Mutational analysis of a minibinder against the 3-isopropylmalate dehydratase small subunit

A leucine on a helix near the C-terminus marked the chosen site on the target, the small subunit of bacterial 3-isopropylmalate dehydratase. The starting design, a 69-residue minibinder, surrounded it with nonpolar side chains. All structures and binding effects described here were predicted by computation, and none was measured.

Target sequence: MIVRGRVQRFGADINTDYIIAAQHKAASLDVARMARHTFEDIDPGFVDRVQAGDVVVAGPNFGCGSSRETAPRVLQACGISAVVAPTYGRIFFRNAINVGLPVIECDTTGIEQDDVIEIDVEHGRVTVEERGLQRTATPLPDVMRALLEAGGLANYLRRHGDLVLPSSDRINN

Starting binder sequence: SEDLFDSLDDEEWMKLLKKFVKIVQGNGIDIGNISKEDFMKLAEKSDNAELLLYLYDMVKAEIAEEESQ

Modelled complex:
């Protein structure tokens, strides 16, 4: 799995409320409508600038706070193909894996807005050719890579879910 | 159940995921068609029934949302 896109650069301690503010979650908007407000408090131009395939690159502690799967889903709905940060809020990290959004633990020093970044998820390699940067990411466990390759937990289960249930009578006692 | 799920460390979370997948694939379950009651009968054989039901609810909600689009 190779991800290649333009960098949307952010700083440290990007709370999930900065990704999508609580007021939009409370308004019961669908994900596509919530995505129109992504990063609106810290980068109001983001939704007009972002392109499909872009990569969010941030400082430490990206996704601190809790949003269930809402924060990674609004990033996906904007067209974000991956996130690269040296550390993550663990709830955000796990929720991103669950919905099939690649989250890469890697040093992001010197990677800047509009750089072209290339990520080899399988081998944990991050490259910014125009800067002469090549870095090794923290390896993902096999379980997490399998979920990412499938596009999330629901997708992973459904690639085997087209089978007719031979024991449905036994399940429905 | 949200609080219990959020309190897991990464190793516990991965073990739970592996168990959830084993239940679904090992029983030939179509996750989109199994009822909560029928899934519970399989999950209650485990020490993690509450957490497995939480994952069931998450997955079913995700499938239902995708089908409504």
């Amino acid at each position: 799995m190779i991800v290649r896109g333009r960098v949307q650069r952010f700083g440290a301690d990007i709370n999930t409320d900065y990704i999508i503010a609580a007021q939009h979650k409370a308004a019961s908007l669908d994900v596509a409508r919530m995505a129109r407000h992504t990063f609106e408090d810290i980068d109001p131009g983001f939704v007009d600038r972002v392109q499909a395939g872009d990569v969010v690159v941030a400082g430490p502690n990206f996704g601190c706070g809790s949003s269930r799967e809402t924060a990674p889903r609004v990033l996906q709905a904007c067209g974000i193909s991956a996130v690269v940060a040296p550390t993550y809020g663990r709830i955000f990290f796990r929720n991103a894996i669950n919905v099939g959004l690649p989250v890469i633990e890697c040093d992001t020093t010197g990677i800047e807005q509009d750089d072209v970044i290339e990520i080899d998820v399988e081998h944990g390699r991050v490259t910014v050719e125009e800067r002469g940067l090549q870095r090794t990411a923290t390896p993902l466990p096999d379980v997490m890579r399998a979920l990412l390759e499938a596009g999330g937990l629901a997708n992973y289960l459904r690639r085997h879910g087209d089978l007719v249930l031979p024991s449905s009578d036994r399940i429905n006692n | 159940s949200e609080d219990l799920f959020d309190s897991l460390d990464d190793e516990e979370w991965m073990k739970l995921l592996k168990k959830f997948v084993k239940i679904v694939q090992g029983n030939g379950i179509d996750i989109g068609n199994i009822s909560k009651e029928d899934f519970m009968k399989l999950a209650e054989k485990s020490d993690n029934a509450e957490l497995l039901l939480y994952l069931y609810d998450m997955v079913k909600a995700e499938i239902a949302e995708e089908e409504s689009q």

That leucine, target L157, met binder F20, V21 and V24 of helix 2, I31 of a loop and V59 of helix 4. Binder W13 lay against target R94, I97 and M144, while acidic binder residues paired with target R68, R73, R90, R94 and R158. Each variant was made by mutating the best binder so far, termed the parent, and was compared with it.

The loop mutation G32D scored above the starting design. The glycine had made no lasting target contact, whereas the aspartate rested against target R158 and formed a salt bridge with it. This added charge pair probably explained the gain, and G32D was carried forward.

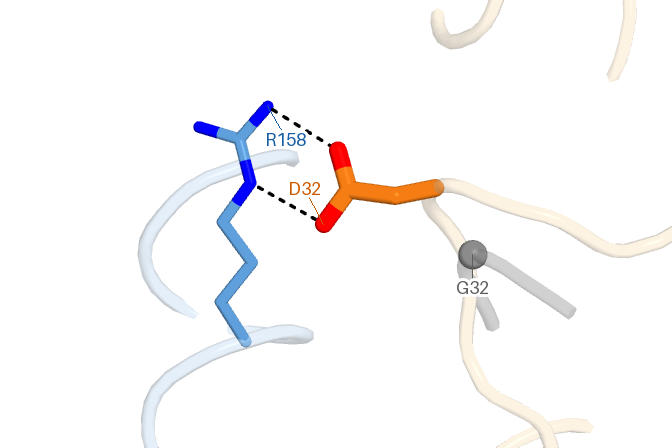
G32D with target R158, showing the old side chain in gray, the new one in orange and target residues in blue. Each close-up shows one of several predicted models, with close polar atoms joined by dashes; the description keeps to bonds found in a majority of the models.

The variant combining D6G in helix 1 with Q25L in helix 2 was far inferior by the score. In the parent, binder D6 touched target I91 and binder Q25 touched target H160, but the variant could not be placed reliably on the target. Glycine may have loosened the helix, although neither mutation was tested alone.

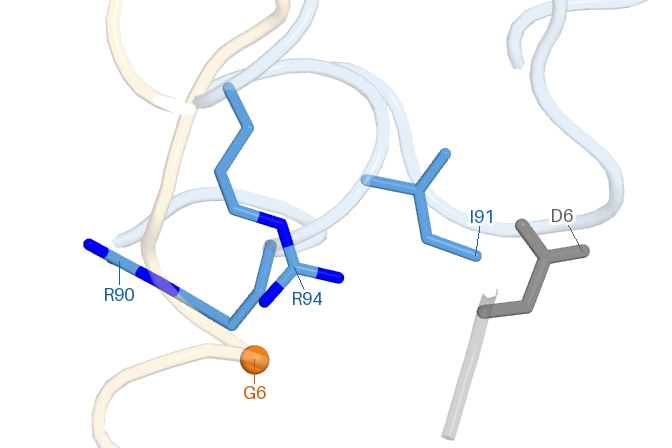
D6G overlaid on the parent's pose, with target R90, I91 and R94.

L8F, in the loop after helix 1, scored below the parent. Both residues hydrogen-bonded to target R94 through the backbone, so the ring added no contact of its own. Elsewhere, binder E2 lost its salt bridge to target R68 while binder E65 gained one to target R73, leaving no clear cause for the decline.

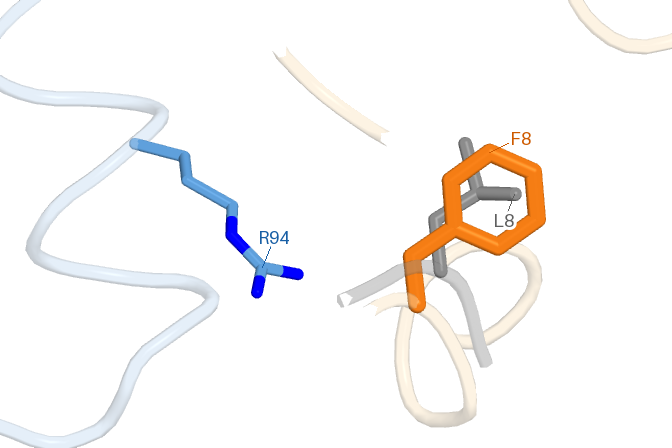
L8F with target R94.

F5Q in helix 1 was inferior by the score. The phenylalanine had only grazed target R94; the glutamine made a backbone hydrogen bond to it and touched target I91. Binder E2 meanwhile traded its salt bridge with target R68 for contacts with target S66 and S67. That exchange, or a role for the ring in the binder's fold, may have outweighed the new contacts.

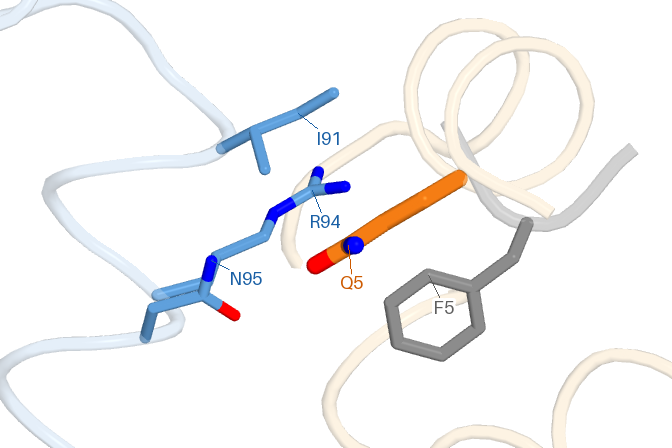
F5Q with target I91, R94 and N95.

Together, E65I and E67D in helix 4 were superior by the score. Binder E65 had touched target V31, whereas the isoleucine lay against target L29 and R73. Binder D67 formed a salt bridge with target R158, where the glutamate had lacked a stable partner. Either nonpolar packing or charge pairing could have helped, and both mutations entered the parent.

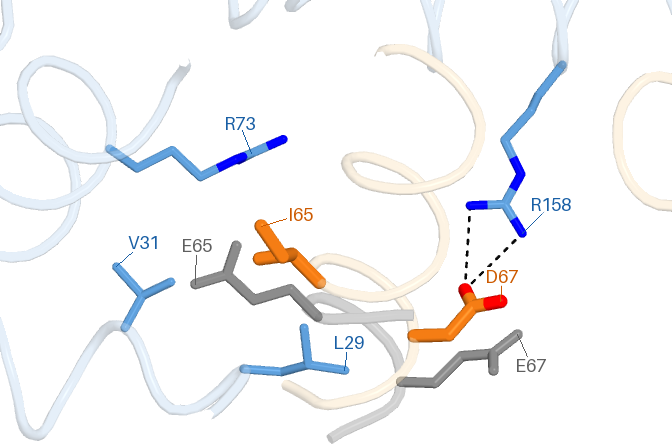
E65I and E67D with target L29, V31, R73 and R158.

F20Y in helix 2, paired with Y54R in helix 4, scored far below the parent. Either ring at binder position 20 contacted target L157, and neither residue at position 54 engaged the target consistently in this comparison. The contacts did not explain the drop, though a hydroxyl in nonpolar surroundings could have been costly.

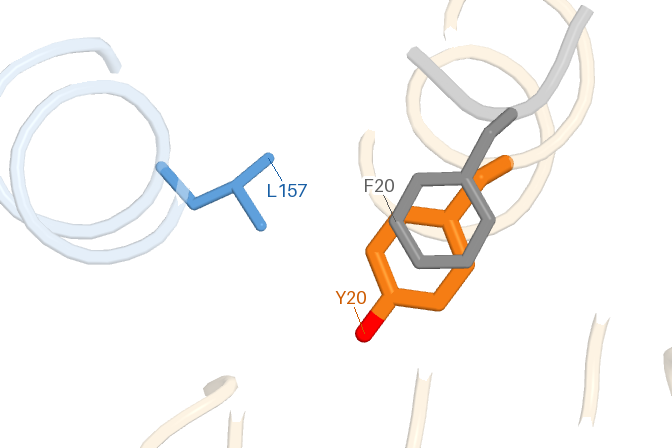
F20Y with target L157.

A variant carrying L17Y in helix 2 and D32E in the loop was far inferior by the score. Binder L17 had lightly brushed target N98, V143, L147 and L153; the tyrosine pressed against all but V143 and hydrogen-bonded to N98. Binder E32 kept the salt bridge to target R158 but no longer packed against it. Crowding by the ring or a looser loop fit may have been responsible.

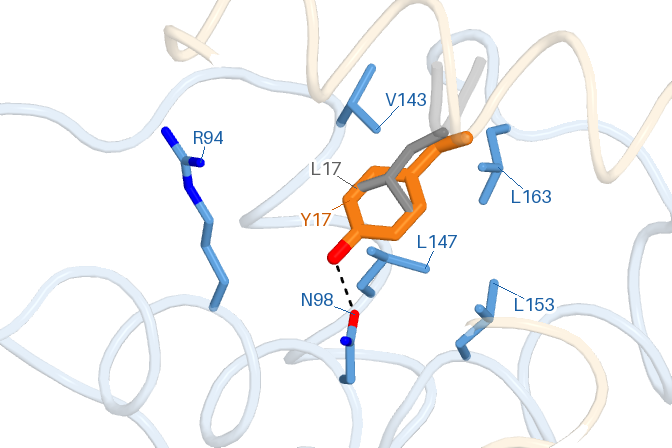
L17Y with target N98, V143, L147 and L153.

The helix 4 pair I63N and I65L scored far below the parent. At binder position 63, a hydrogen bond replaced packing against target R158, while the leucine at 65 kept target R73 but exchanged L29 for V31. Binder V59 also lost target L157, and binder E66 its salt bridge to target R73, suggesting a less favorable seating of the helix.

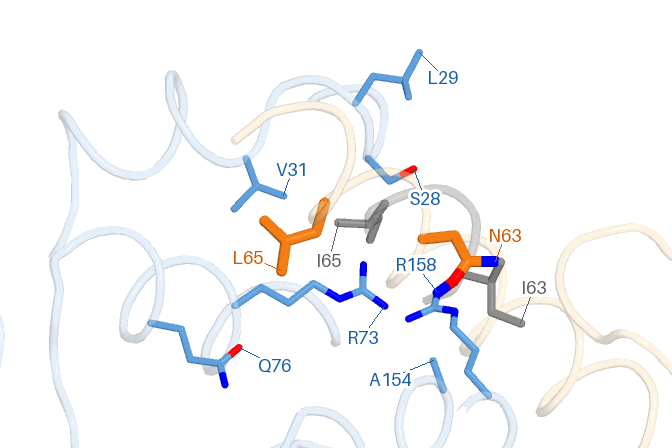
I63N and I65L with target L29, V31, R73 and R158.

Combining I31Q in the loop with I65V gave a variant far inferior by the score. The glutamine still reached target L157 and R158, but brought a polar amide to the leucine. The shorter valine lost the isoleucine's contacts with target L29 and R73. Both changes plausibly weakened nonpolar packing, and their effects could not be separated.

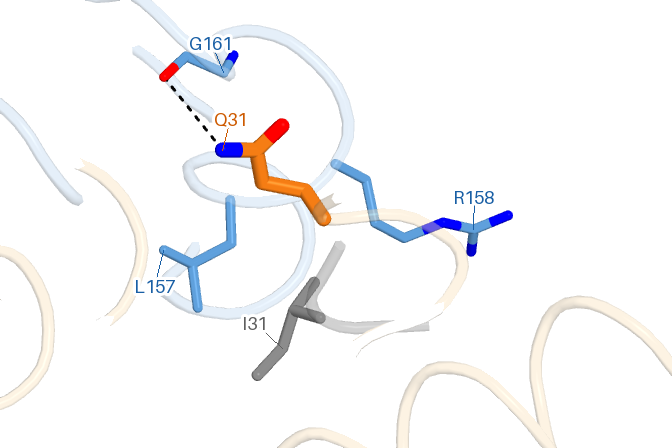
I31Q with target L157, R158 and G161.

The helix 1 pair F5Y and D6E scored above the parent. The tyrosine skimmed target N98 as well as R94, and the glutamate retained the aspartate's contact with target I91. Farther away, binder V21 gained target L157 and binder E62 gained target V99, while binder D67 lost its salt bridge to target R158. The modest local changes gave no clear explanation. Both mutations were retained.

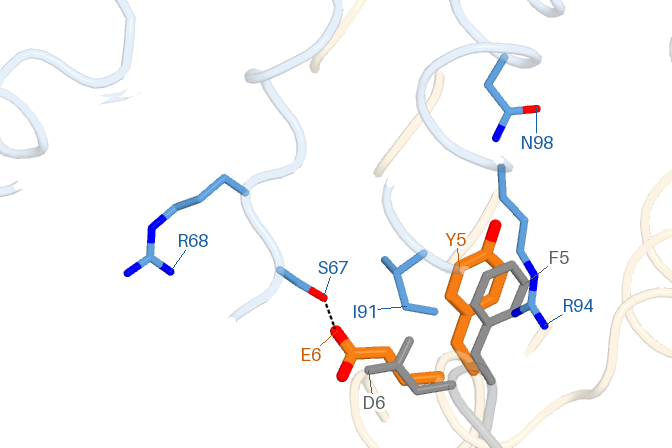
F5Y and D6E with target R68, I91, R94 and N98.

A61L in helix 4 scored about level with the parent. The leucine reached target E69, whereas the alanine had no regular partner. A nonpolar contact with an acidic residue presumably offered little, and the mutation was not kept.

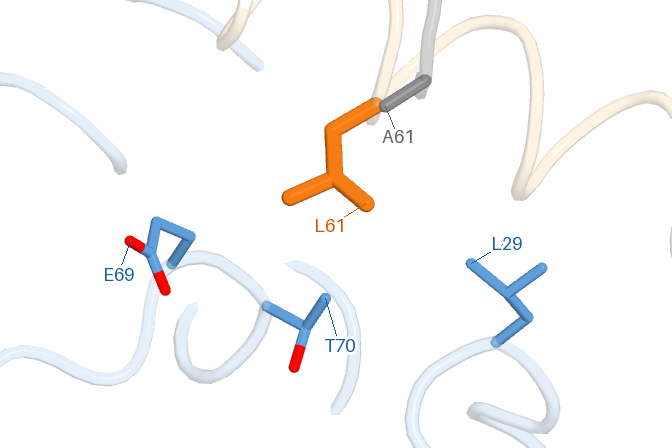
A61L with target L29, E69 and T70.

M14V in helix 2 with E62D in helix 4 left the score essentially unchanged. Binder M14 had covered target P141, V143 and M144, of which the valine kept only V143. Binder D62 preserved the salt bridge to target R73 but lost the glutamate's packing against R73 and V99. Shorter side chains of similar chemistry appeared tolerable here, but the parent was not replaced.

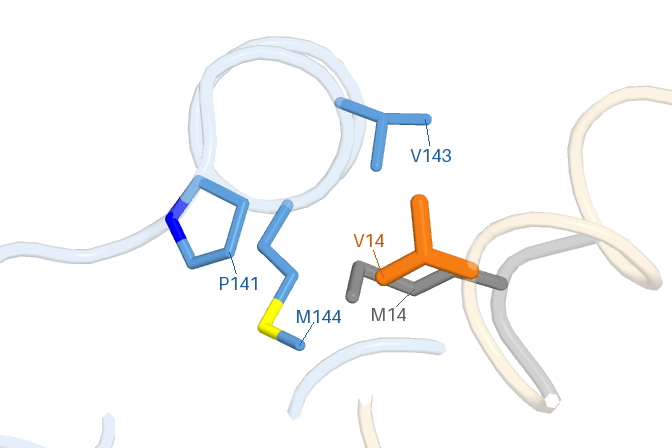
M14V with target P141, V143 and M144.

By the score, V21F in helix 2 was far inferior. The valine had fitted against target Y156, L157 and L165. The phenylalanine lost L165 and extended to target L153, D162 and L163. Because this mutation stood alone, it suggested that the ring was too bulky for the space, despite its wider reach.

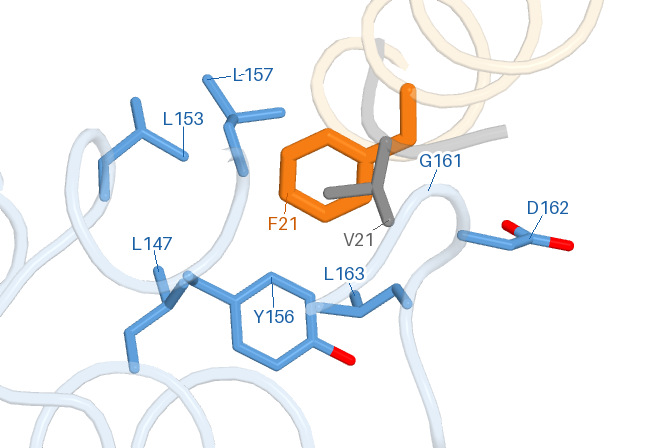
V21F with target L153, Y156, L157, D162 and L163.

F20Y combined with D32E scored far below the parent. Binder position 20 still touched target L157, and position 32 still paired with target R158, so the contacts offered no explanation. Each mutation had appeared in an earlier variant that fell sharply, but neither was ever isolated.

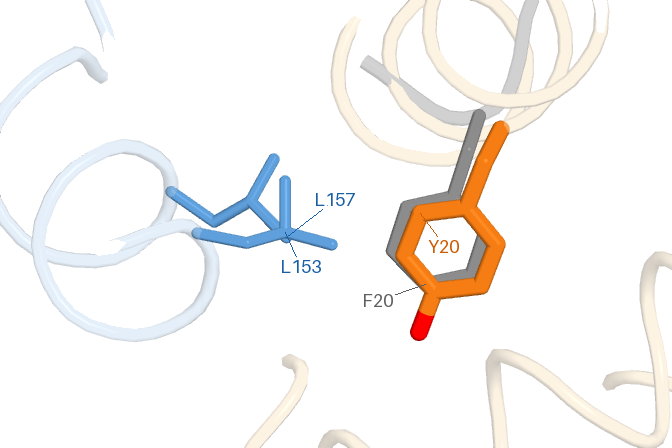
F20Y with target L153 and L157.

The variant with E6V in helix 1 and V24L in helix 2 was far inferior by the score. Binder position 6 lost target I91, and position 24 moved from target L157 to L165. The whole binder shifted, also separating its F20 from target L157. The larger leucine may have displaced helix 2, although removing the acid could have contributed.

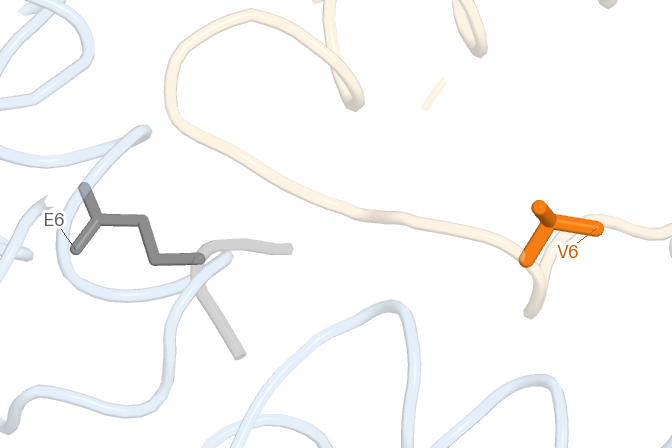
E6V with the parent overlaid on the new pose and no target residue near enough to draw.

L17G in helix 2 scored below the parent. The leucine's contact with target L153 disappeared, although binder L55 now reached that residue. Glycine probably left a cavity and made the helix less stable.

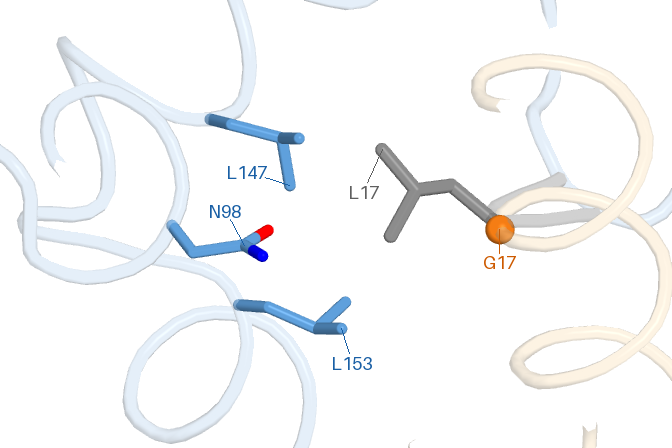
L17G with target N98, L147 and L153.

W13Y, also in helix 2, was inferior by the score. The tyrosine kept the tryptophan's contacts with target R94 and M144 and added a hydrogen bond to target N98, but lost target I97. The new bond apparently did not make up for the broader indole surface.

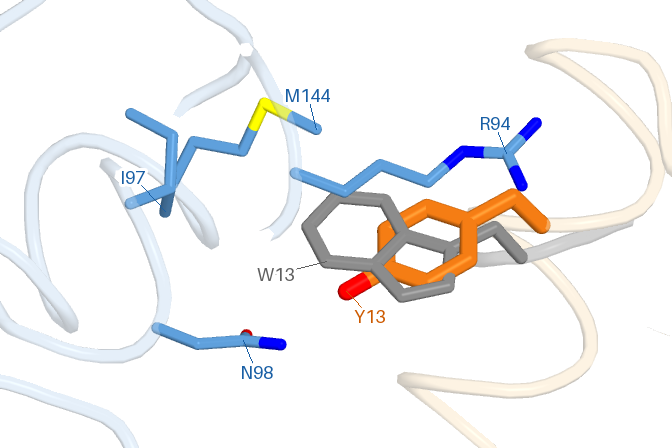
W13Y with target R94, I97, N98 and M144.

The best design overall carried F5Y, D6E, G32D, E65I and E67D. It scored far above the starting design, and its interface was predicted with confidence.

Final binder sequence: SEDLYESLDDEEWMKLLKKFVKIVQGNGIDIDNISKEDFMKLAEKSDNAELLLYLYDMVKAEIAIEDSQ

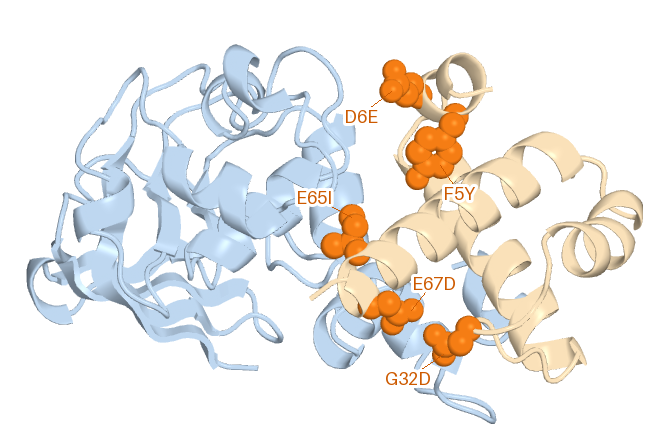
The final complex, with the target in pale blue, the binder in pale orange and side chains that differ from the start as orange spheres.

For this target, the predictions favored a closely fitted nonpolar center. Binder F20, V21, V24, I31 and V59 enclosed target L157, binder L17 covered target L153, and a tryptophan at binder position 13 spanned target R94, I97 and M144. Around this center they favored acids facing arginines: binder D10 with target R90 and R94, binder D32 and E66 with target R158, and binder E62 and E66 with target R73. An aromatic residue at binder position 5, an acid at 6 and isoleucine at 65 were also preferred, although that evidence came mostly from paired mutations.

The predictions disfavored phenylalanine at binder positions 8 and 21, glutamine at 5, tyrosine at 13 and glycine at 17. Less certainly, they argued against polar groups at 20, 31 and 63 and larger side chains at 17, 24 and 32. Extra contacts or hydrogen bonds alone were a poor guide to predicted binding, which appeared to depend more on matching each side chain's size and polarity to its surroundings.